Target, a Rieske domain-containing protein from Pseudomonadota: MTWHPAASADLNGKTMLGVEIAGRDIALCKVGDAVFATGNICTHQHAYMTDGYLEDGCIECPLHQAVFDVKTGEVLDGPAREPLPVYPVKMAEGQVWVELPD

Starting design, a 92-residue minibinder: SLAEKLDFLRQYEEFRRVLARYEGGPLTEAQRRLVRENPAEVRAFAKFLRRAFVVLEDEPERVGFSEETRAAILADVYRGRDKYHEIREVLR

In silico complex, binder last:
């Protein structure tokens, strides 16, 4: 597990930001003052979650509208059967950091 | 079961009514106003899309529609998904 700088703390003024870190597609999601990190590939079929919709801590895939909790990765509704991976986040030095497996 | 099939078809009829309200090209200002005034309807529309993908694509044997019926309903579902993206942008 290694901490990686992922984005500026303000997510470039967005509520969701997709980044690629160490070969992983990561979704950064702002909910209130907190940022959460999930995998950015929908577990139902390959689509970027950050191309979808984020509302009230729930992220909705654009392809088949699967809904996940961004804090836990849990499937809340739709055709997905597996959770999104979630990763630890910290805010330091004006940046969002994500802890990823080596 | 027959009960699951009939319940699905009832929801499909409602979905078709809502879809017909917004088809016909890019959303007009009147249609965009209807979307803003009816967020519960938009949520129900999305909920049907999610159910339809499970029932018709992922677990088609569960309810057991004929291939012809399944294909016809799926065509409407994908049209609805495409229109849903226009509708959902109004609520962004």
């Amino acid at each position: 597990m290694t901490w990686h700088p992922a984005a500026s703390a303000d997510l470039n003024g967005k509520t969701m930001l997709g980044v690629e870190i160490a070969g992983r597609d990561i979704a950064l999601c702002k909910v209130g003052d907190a940022v959460f990190a999930t995998g950015n590939i929908c577990t139902h079929q390959h689509a970027y979650m950050t191309d979808g919709y984020l509302e009230d801590g729930c992220i909705e895939c654009p392809l088949h509208q699967a809904v996940f909790d961004v804090k836990t990765g849990e499937v809340l509704d739709g055709p997905a059967r597996e959770p999104l991976p979630v990763y630890p986040v910290k805010m330091a030095e004006g940046q969002v950091w994500v802890e990823l497996p080596d | 079961s027959l009960a699951e099939k009939l319940d699905f078809l009832r929801q499909y009829e409602e979905f078709r009514r809502v879809l017909a309200r917004y088809e016909g090209g890019p959303l007009t200002e009147a249609q965009r106003r209807l979307v803003r005034e009816n967020p519960a309807e938009v949520r129900a529309f999305a909920k049907f899309l999610r159910r339809a993908f499970v029932v018709l694509e992922d677990e088609p044997e569960r309810v057991g529609f004929s291939e012809e019926t399944r294909a016809a309903i799926l065509a409407d579902v994908y049209r609805g998904r495409d229109k849903y993206h226009e509708i959902r942008e109004v609520l962004r």

The site spans target loops (H44, G52, P62 to H64, D77 to P79, R81) and strands (including Y53, E55, E60, Q65 and V67), which the binder meets mainly with helices 3 and 4. All structures and binding effects here are computed, not measured.

Each mutant is made from, and compared with, the running best, initially the starting design. Swaps always refer to the binder.

## Mutant 1

Problem: What's the verdict on A40E/F53R/R81Q?

Solution: Unfavourable, with much weaker predicted binding. In the running best, binder F53 (helix 3) rests against target H64, binder R81 (helix 4) hydrogen-bonds to the backbone of target L63, and binder A40 has no steady partner. The mutant cannot be placed reliably on the target, and no single swap can be blamed.

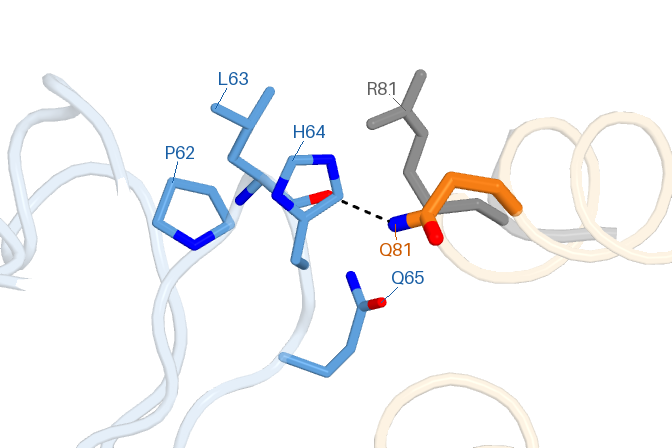
R81Q near target P62, L63, H64 and Q65, with the old side chain gray, the new one orange and target residues blue. Here and below, any dashes link polar atoms that lie close in one sampled model; the description keeps to bonds found in a majority of the models.

## Mutant 2

Problem: If L49Q/E59D/R81H were adopted, would it be worth keeping?

Solution: No, predicted binding declines sharply. Beforehand, binder L49 (helix 3) grazes target Q65, binder loop residue E59 forms a salt bridge with target R81, and the binder's own R81 bonds to the target backbone. Shorter side chains at 59 and 81 may not reach, but no dependable arrangement emerges to confirm this.

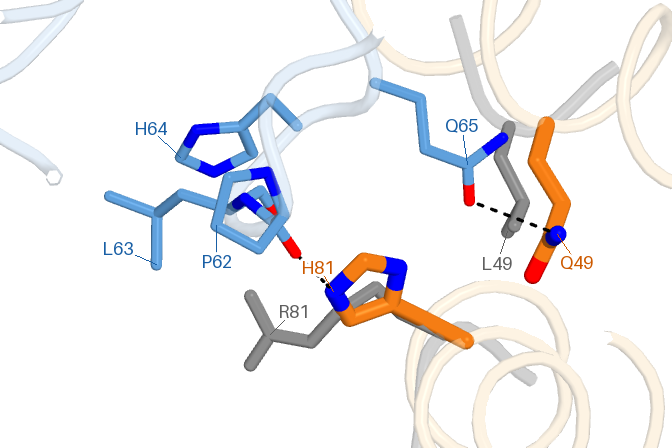
R81H and L49Q beside target P62, L63, H64 and Q65.

## Mutant 3

Problem: Characterise the binding outcome of R50K/F53Y/E59D.

Solution: Severely impaired binding is predicted, with no trustworthy placement. Binder R50 (helix 3) normally forms salt bridges with target E60 and D77, hydrogen-bonds to the Q65 backbone and lies against Q65, V67, D77 and G78. Lysine keeps the charge but lacks arginine's flat, branched tip, a plausible cost, though the other swaps may contribute.

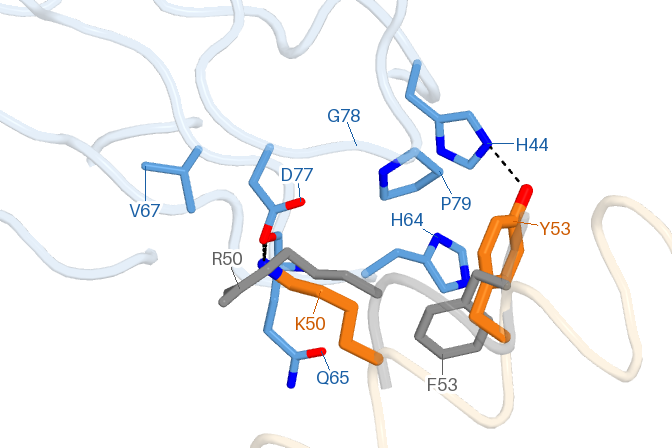
R50K and F53Y among target H64, Q65, V67, D77 and P79.

## Mutant 4

Problem: What's the verdict on R88Y?

Solution: Unfavourable, with far weaker modelled binding. Binder R88 (helix 4) lies against target Y53 and pairs with target E55. Tyrosine could still pack but offers no positive charge to the glutamate, which may be why the mutant finds no convincing fit.

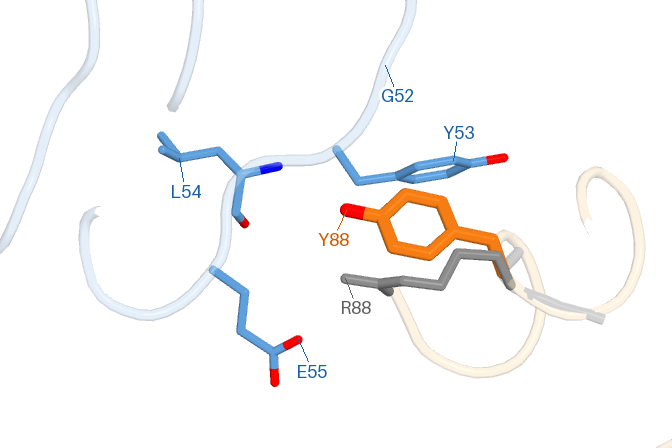
R88Y, overlaid on the earlier design's pose, beside target G52, Y53, L54 and E55.

## Mutant 5

Problem: Would R81F be worth keeping for binding purposes?

Solution: No, computed binding drops steeply, and the binder's placement becomes uncertain. Phenylalanine's side chain cannot donate the hydrogen bond that binder R81 makes to the target L63 backbone. That loss, or a rigid ring fitting poorly beside this loop, could be responsible.

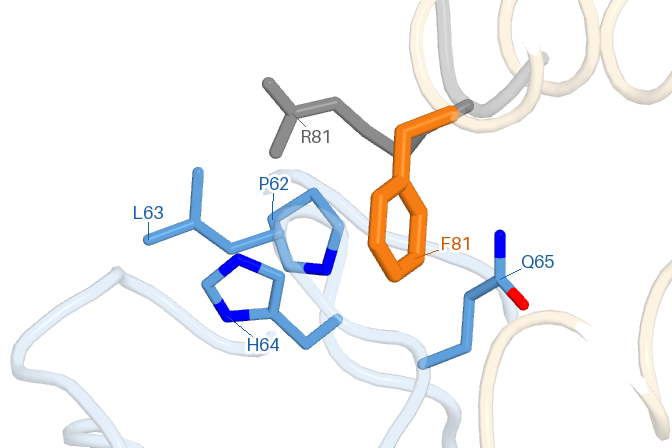
R81F next to target P62, L63, H64 and Q65.

## Mutant 6

Problem: Characterise the binding outcome of H85A.

Solution: Impaired binding is predicted. Binder H85 (helix 4) hydrogen-bonds to target Y53 and the P62 backbone while resting on P62, whereas alanine only brushes Y53. New packing appears elsewhere (binder R50, R81 and Y84 against target P79, L63 and Y53, respectively), but apparently does not make up for the lost bonds.

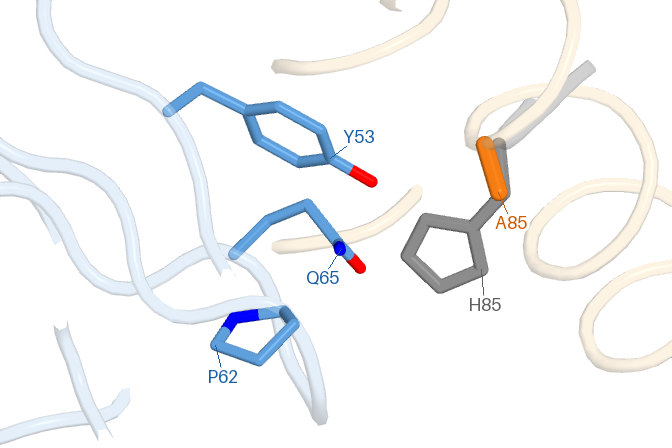
H85A with target Y53, P62 and Q65.

## Mutant 7

Problem: What's the verdict on R50Q?

Solution: Unfavourable: expected binding is much weaker, and no reliable complex emerges. Glutamine is shorter than arginine and neutral, so it cannot form the salt bridges to target E60 and D77. This lone swap suggests that the acidic patch needs a long, positive side chain.

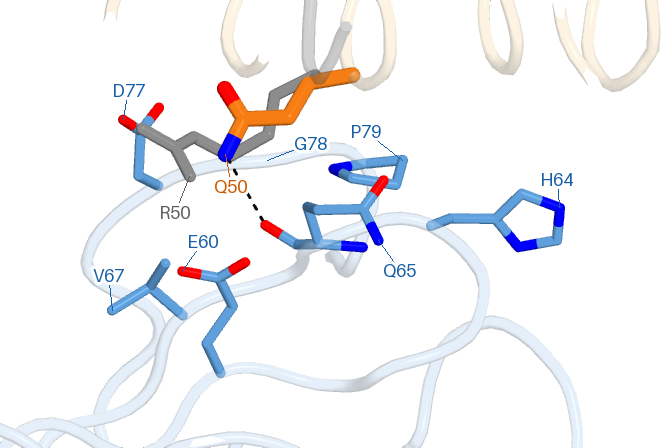
R50Q facing target E60, Q65, V67, D77 and G78.

## Mutant 8

Problem: If F65L were adopted, would it be worth keeping?

Solution: No, predicted binding declines. Neither side chain at this binder loop position touches the target steadily, yet binder R50 loses its hydrogen bond to the target Q65 backbone. The smaller leucine may act indirectly, by altering the binder's internal packing.

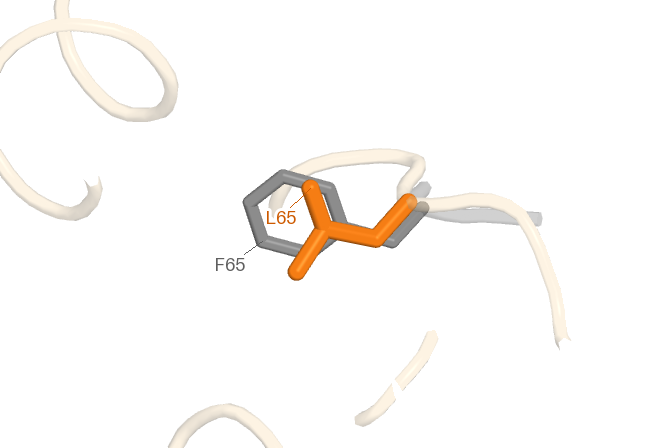
F65L, with no target residue close enough to draw.

## Mutant 9

Problem: Characterise the binding outcome of E57D/E59H/Y84H.

Solution: Greatly impaired binding is predicted. In the running best, binder Y84 (helix 4) hydrogen-bonds to target E60 and sits against E60 and Q65. Binder E59 pairs with target R81, and binder E57 (helix 3) skims target H64. Losing the hydroxyl at 84 or the negative charge at 59 could matter, but the mutant's contacts are too uncertain to read.

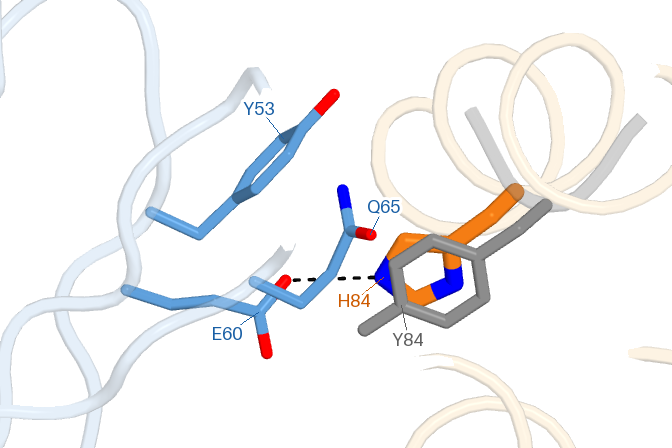
Y84H near target Y53, E60 and Q65.

## Mutant 10

Problem: What's the verdict on Y78T/R81V/Y84D?

Solution: Unfavourable, with far weaker computed binding and no credible placement. Binder Y78, R81 and Y84, all on helix 4, hydrogen-bond to target H64, the L63 backbone and E60, respectively. Every replacement is shorter, and aspartate may also repel target E60, though these effects cannot be separated.

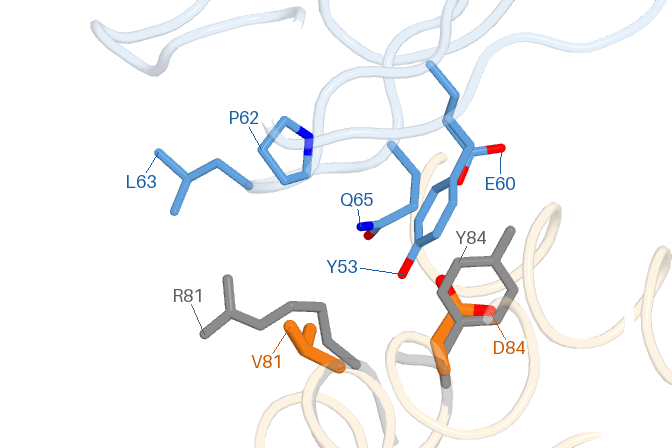
Y84D and R81V, overlaid on the earlier design's pose, with target Y53, E60, P62, L63 and Q65.

## Mutant 11

Problem: Would H85V be worth keeping for binding purposes?

Solution: No, modelled binding falls heavily, leaving the complex poorly defined. Like alanine, valine cannot reproduce histidine's side-chain hydrogen bonds to target Y53 and P62. Its larger penalty may reflect branching close to the backbone, which suits helices poorly and could crowd this spot.

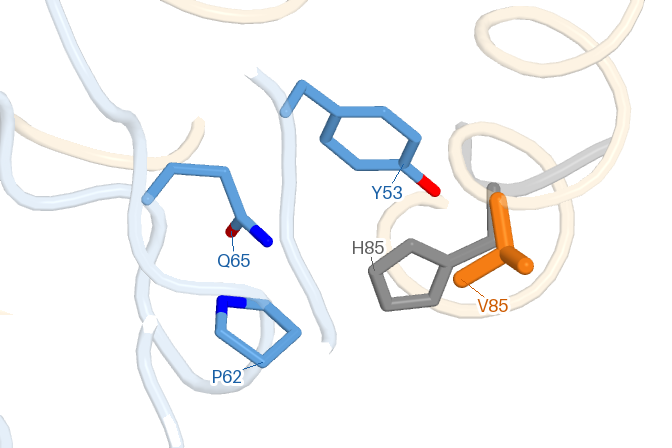
H85V beside target Y53, P62 and Q65.

## Mutant 12

Problem: Characterise the binding outcome of F53A.

Solution: Improved binding is predicted, and this becomes the running best. Alanine keeps the contact with target H64 and also meets target P79, as binder R50 now does. Removing the ring may let helix 3 settle closer to that proline, outweighing the loss of binder R81's bond to the target L63 backbone.

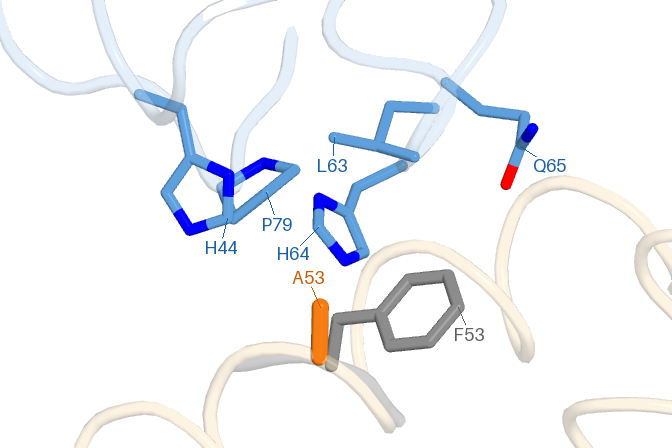
F53A among target H44, L63, H64, Q65 and P79.

## Mutant 13

Problem: What's the verdict on K5A?

Solution: Favourable: predicted binding improves, and the running best now carries K5A/F53A. Binder position 5, on helix 1, has no steady target contact before or after, although binder R88 gains a salt bridge to target E60. Alanine may stabilise the helix, but the contacts do not explain this distant effect.

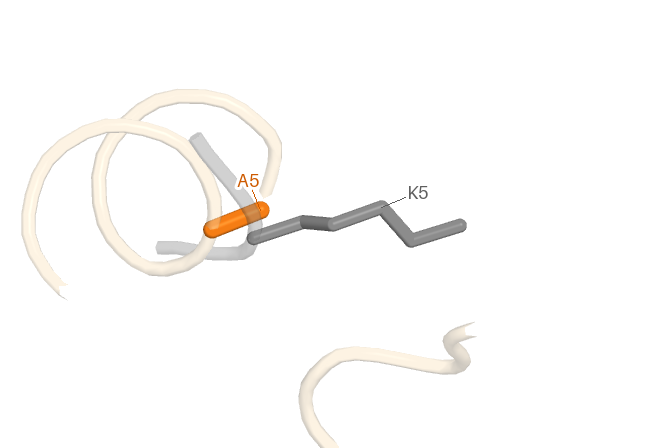
K5A, with no target residue near enough to show.

## Mutant 14

Problem: If A53F were adopted, would it be worth keeping?

Solution: No, computed binding declines. The restored ring touches target H64 but not P79. Binder R81 regains its bond to the target L63 backbone, while binder R88 loses its bridge to target E60. As in mutant 12, alanine fares better when only this position differs.

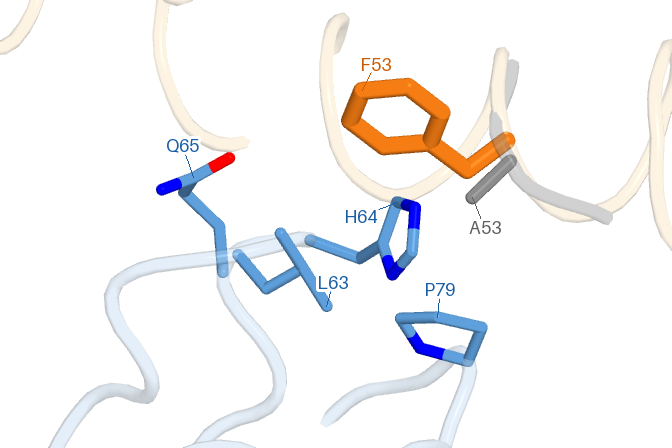
A53F beside target L63, H64, Q65 and P79.

## Mutant 15

Problem: Characterise the binding outcome of A46G.

Solution: Impaired binding is expected. Neither residue contacts the target steadily, but binder R50, a turn further along helix 3, loses its bond to the target Q65 backbone. Glycine's flexibility may loosen the helix that positions this arginine.

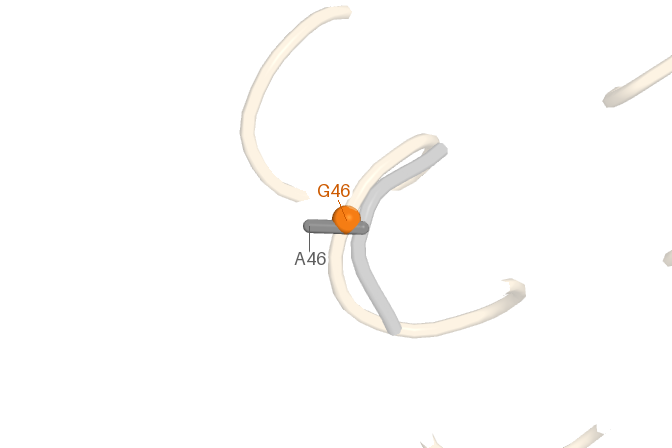
A46G, with no target residue within drawing range.

## Mutant 16

Problem: What's the verdict on D58E?

Solution: Unfavourable, with weaker predicted binding. Either acid on helix 3 hydrogen-bonds to and rests against target H44. However, binder R50 loses touch with target P79, and binder R88 loses its bridge to target E60. Accommodating the longer glutamate may shift the rest of the interface.

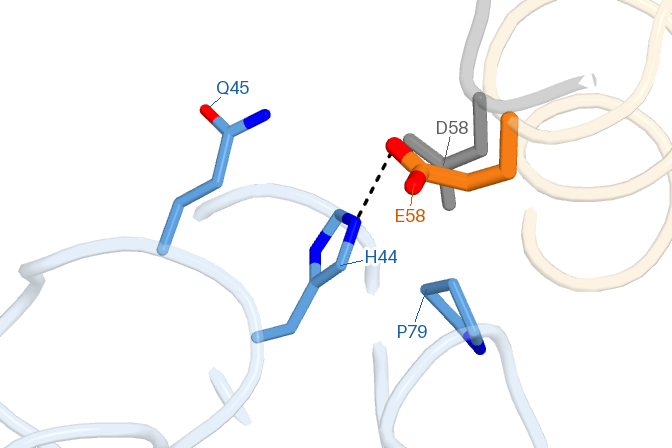
D58E near target H44, Q45 and P79.

## Mutant 17

Problem: Would Y22F/A53F/H85N be worth keeping for binding purposes?

Solution: Yes, predicted binding improves, making this the running best. Binder N85 keeps the hydrogen bond to the target P62 backbone, bonds to target Y53 through a backbone interaction and adds a bond to target Q65. Binder F53 touches target H64 but gives up P79, while binder Y78 and R81 regain bonds to target H64 and the L63 backbone. Binder loop position 22 has no steady contact either way. Asparagine is a plausible contributor, since A53F alone fares worse, but no mutant isolates it.

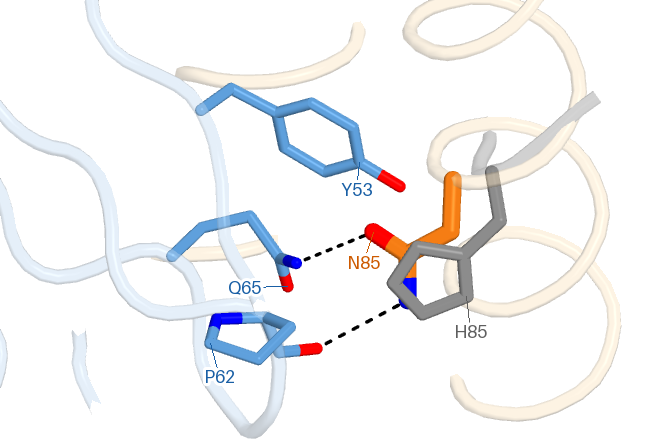
H85N with target Y53, P62 and Q65.

## The final design

Mutant 17 is the overall best, with far better predicted binding than the start. It carries K5A/Y22F/H85N, position 53 having returned to phenylalanine.

Final sequence: SLAEALDFLRQYEEFRRVLARFEGGPLTEAQRRLVRENPAEVRAFAKFLRRAFVVLEDEPERVGFSEETRAAILADVYRGRDKYNEIREVLR

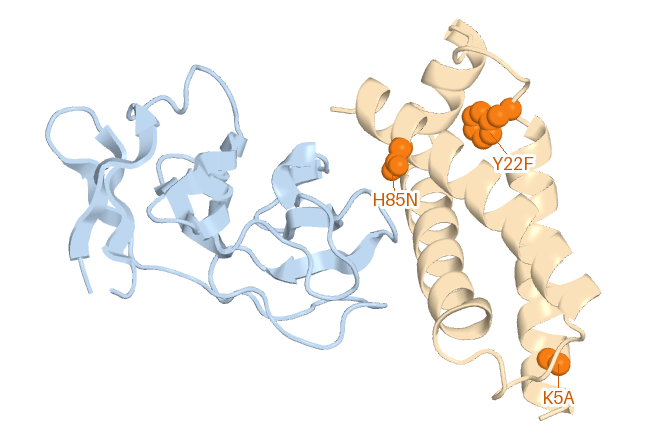
The whole final complex, with the target pale blue, the binder pale orange and side chains that differ from the start as orange spheres.

## What this target wants

The predictions favour arginines facing the target's acids: binder R50 against target E60 and D77, and binder R88 against target E55, E60 and Y53. Beside the target's P62 to Q65 stretch, they favour hydrogen-bond donors, with arginine at binder 81 and asparagine or histidine at 85. Binder 58 does better with aspartate than glutamate opposite target H44. At binder 53, alanine beats phenylalanine in direct comparisons, although the best design accommodates the ring.

Binder K47, E59, Y78, Y84, E89 and R92 add polar contacts in the final model, and L49 and V54 add packing, but none is tested alone.

The predictions argue against removing the charge at binder 50 or 88 and against nonpolar replacements at 81 or 85. They also discourage glycine at 46 and leucine at 65, positions that make no steady target contact but may help hold R50 in place.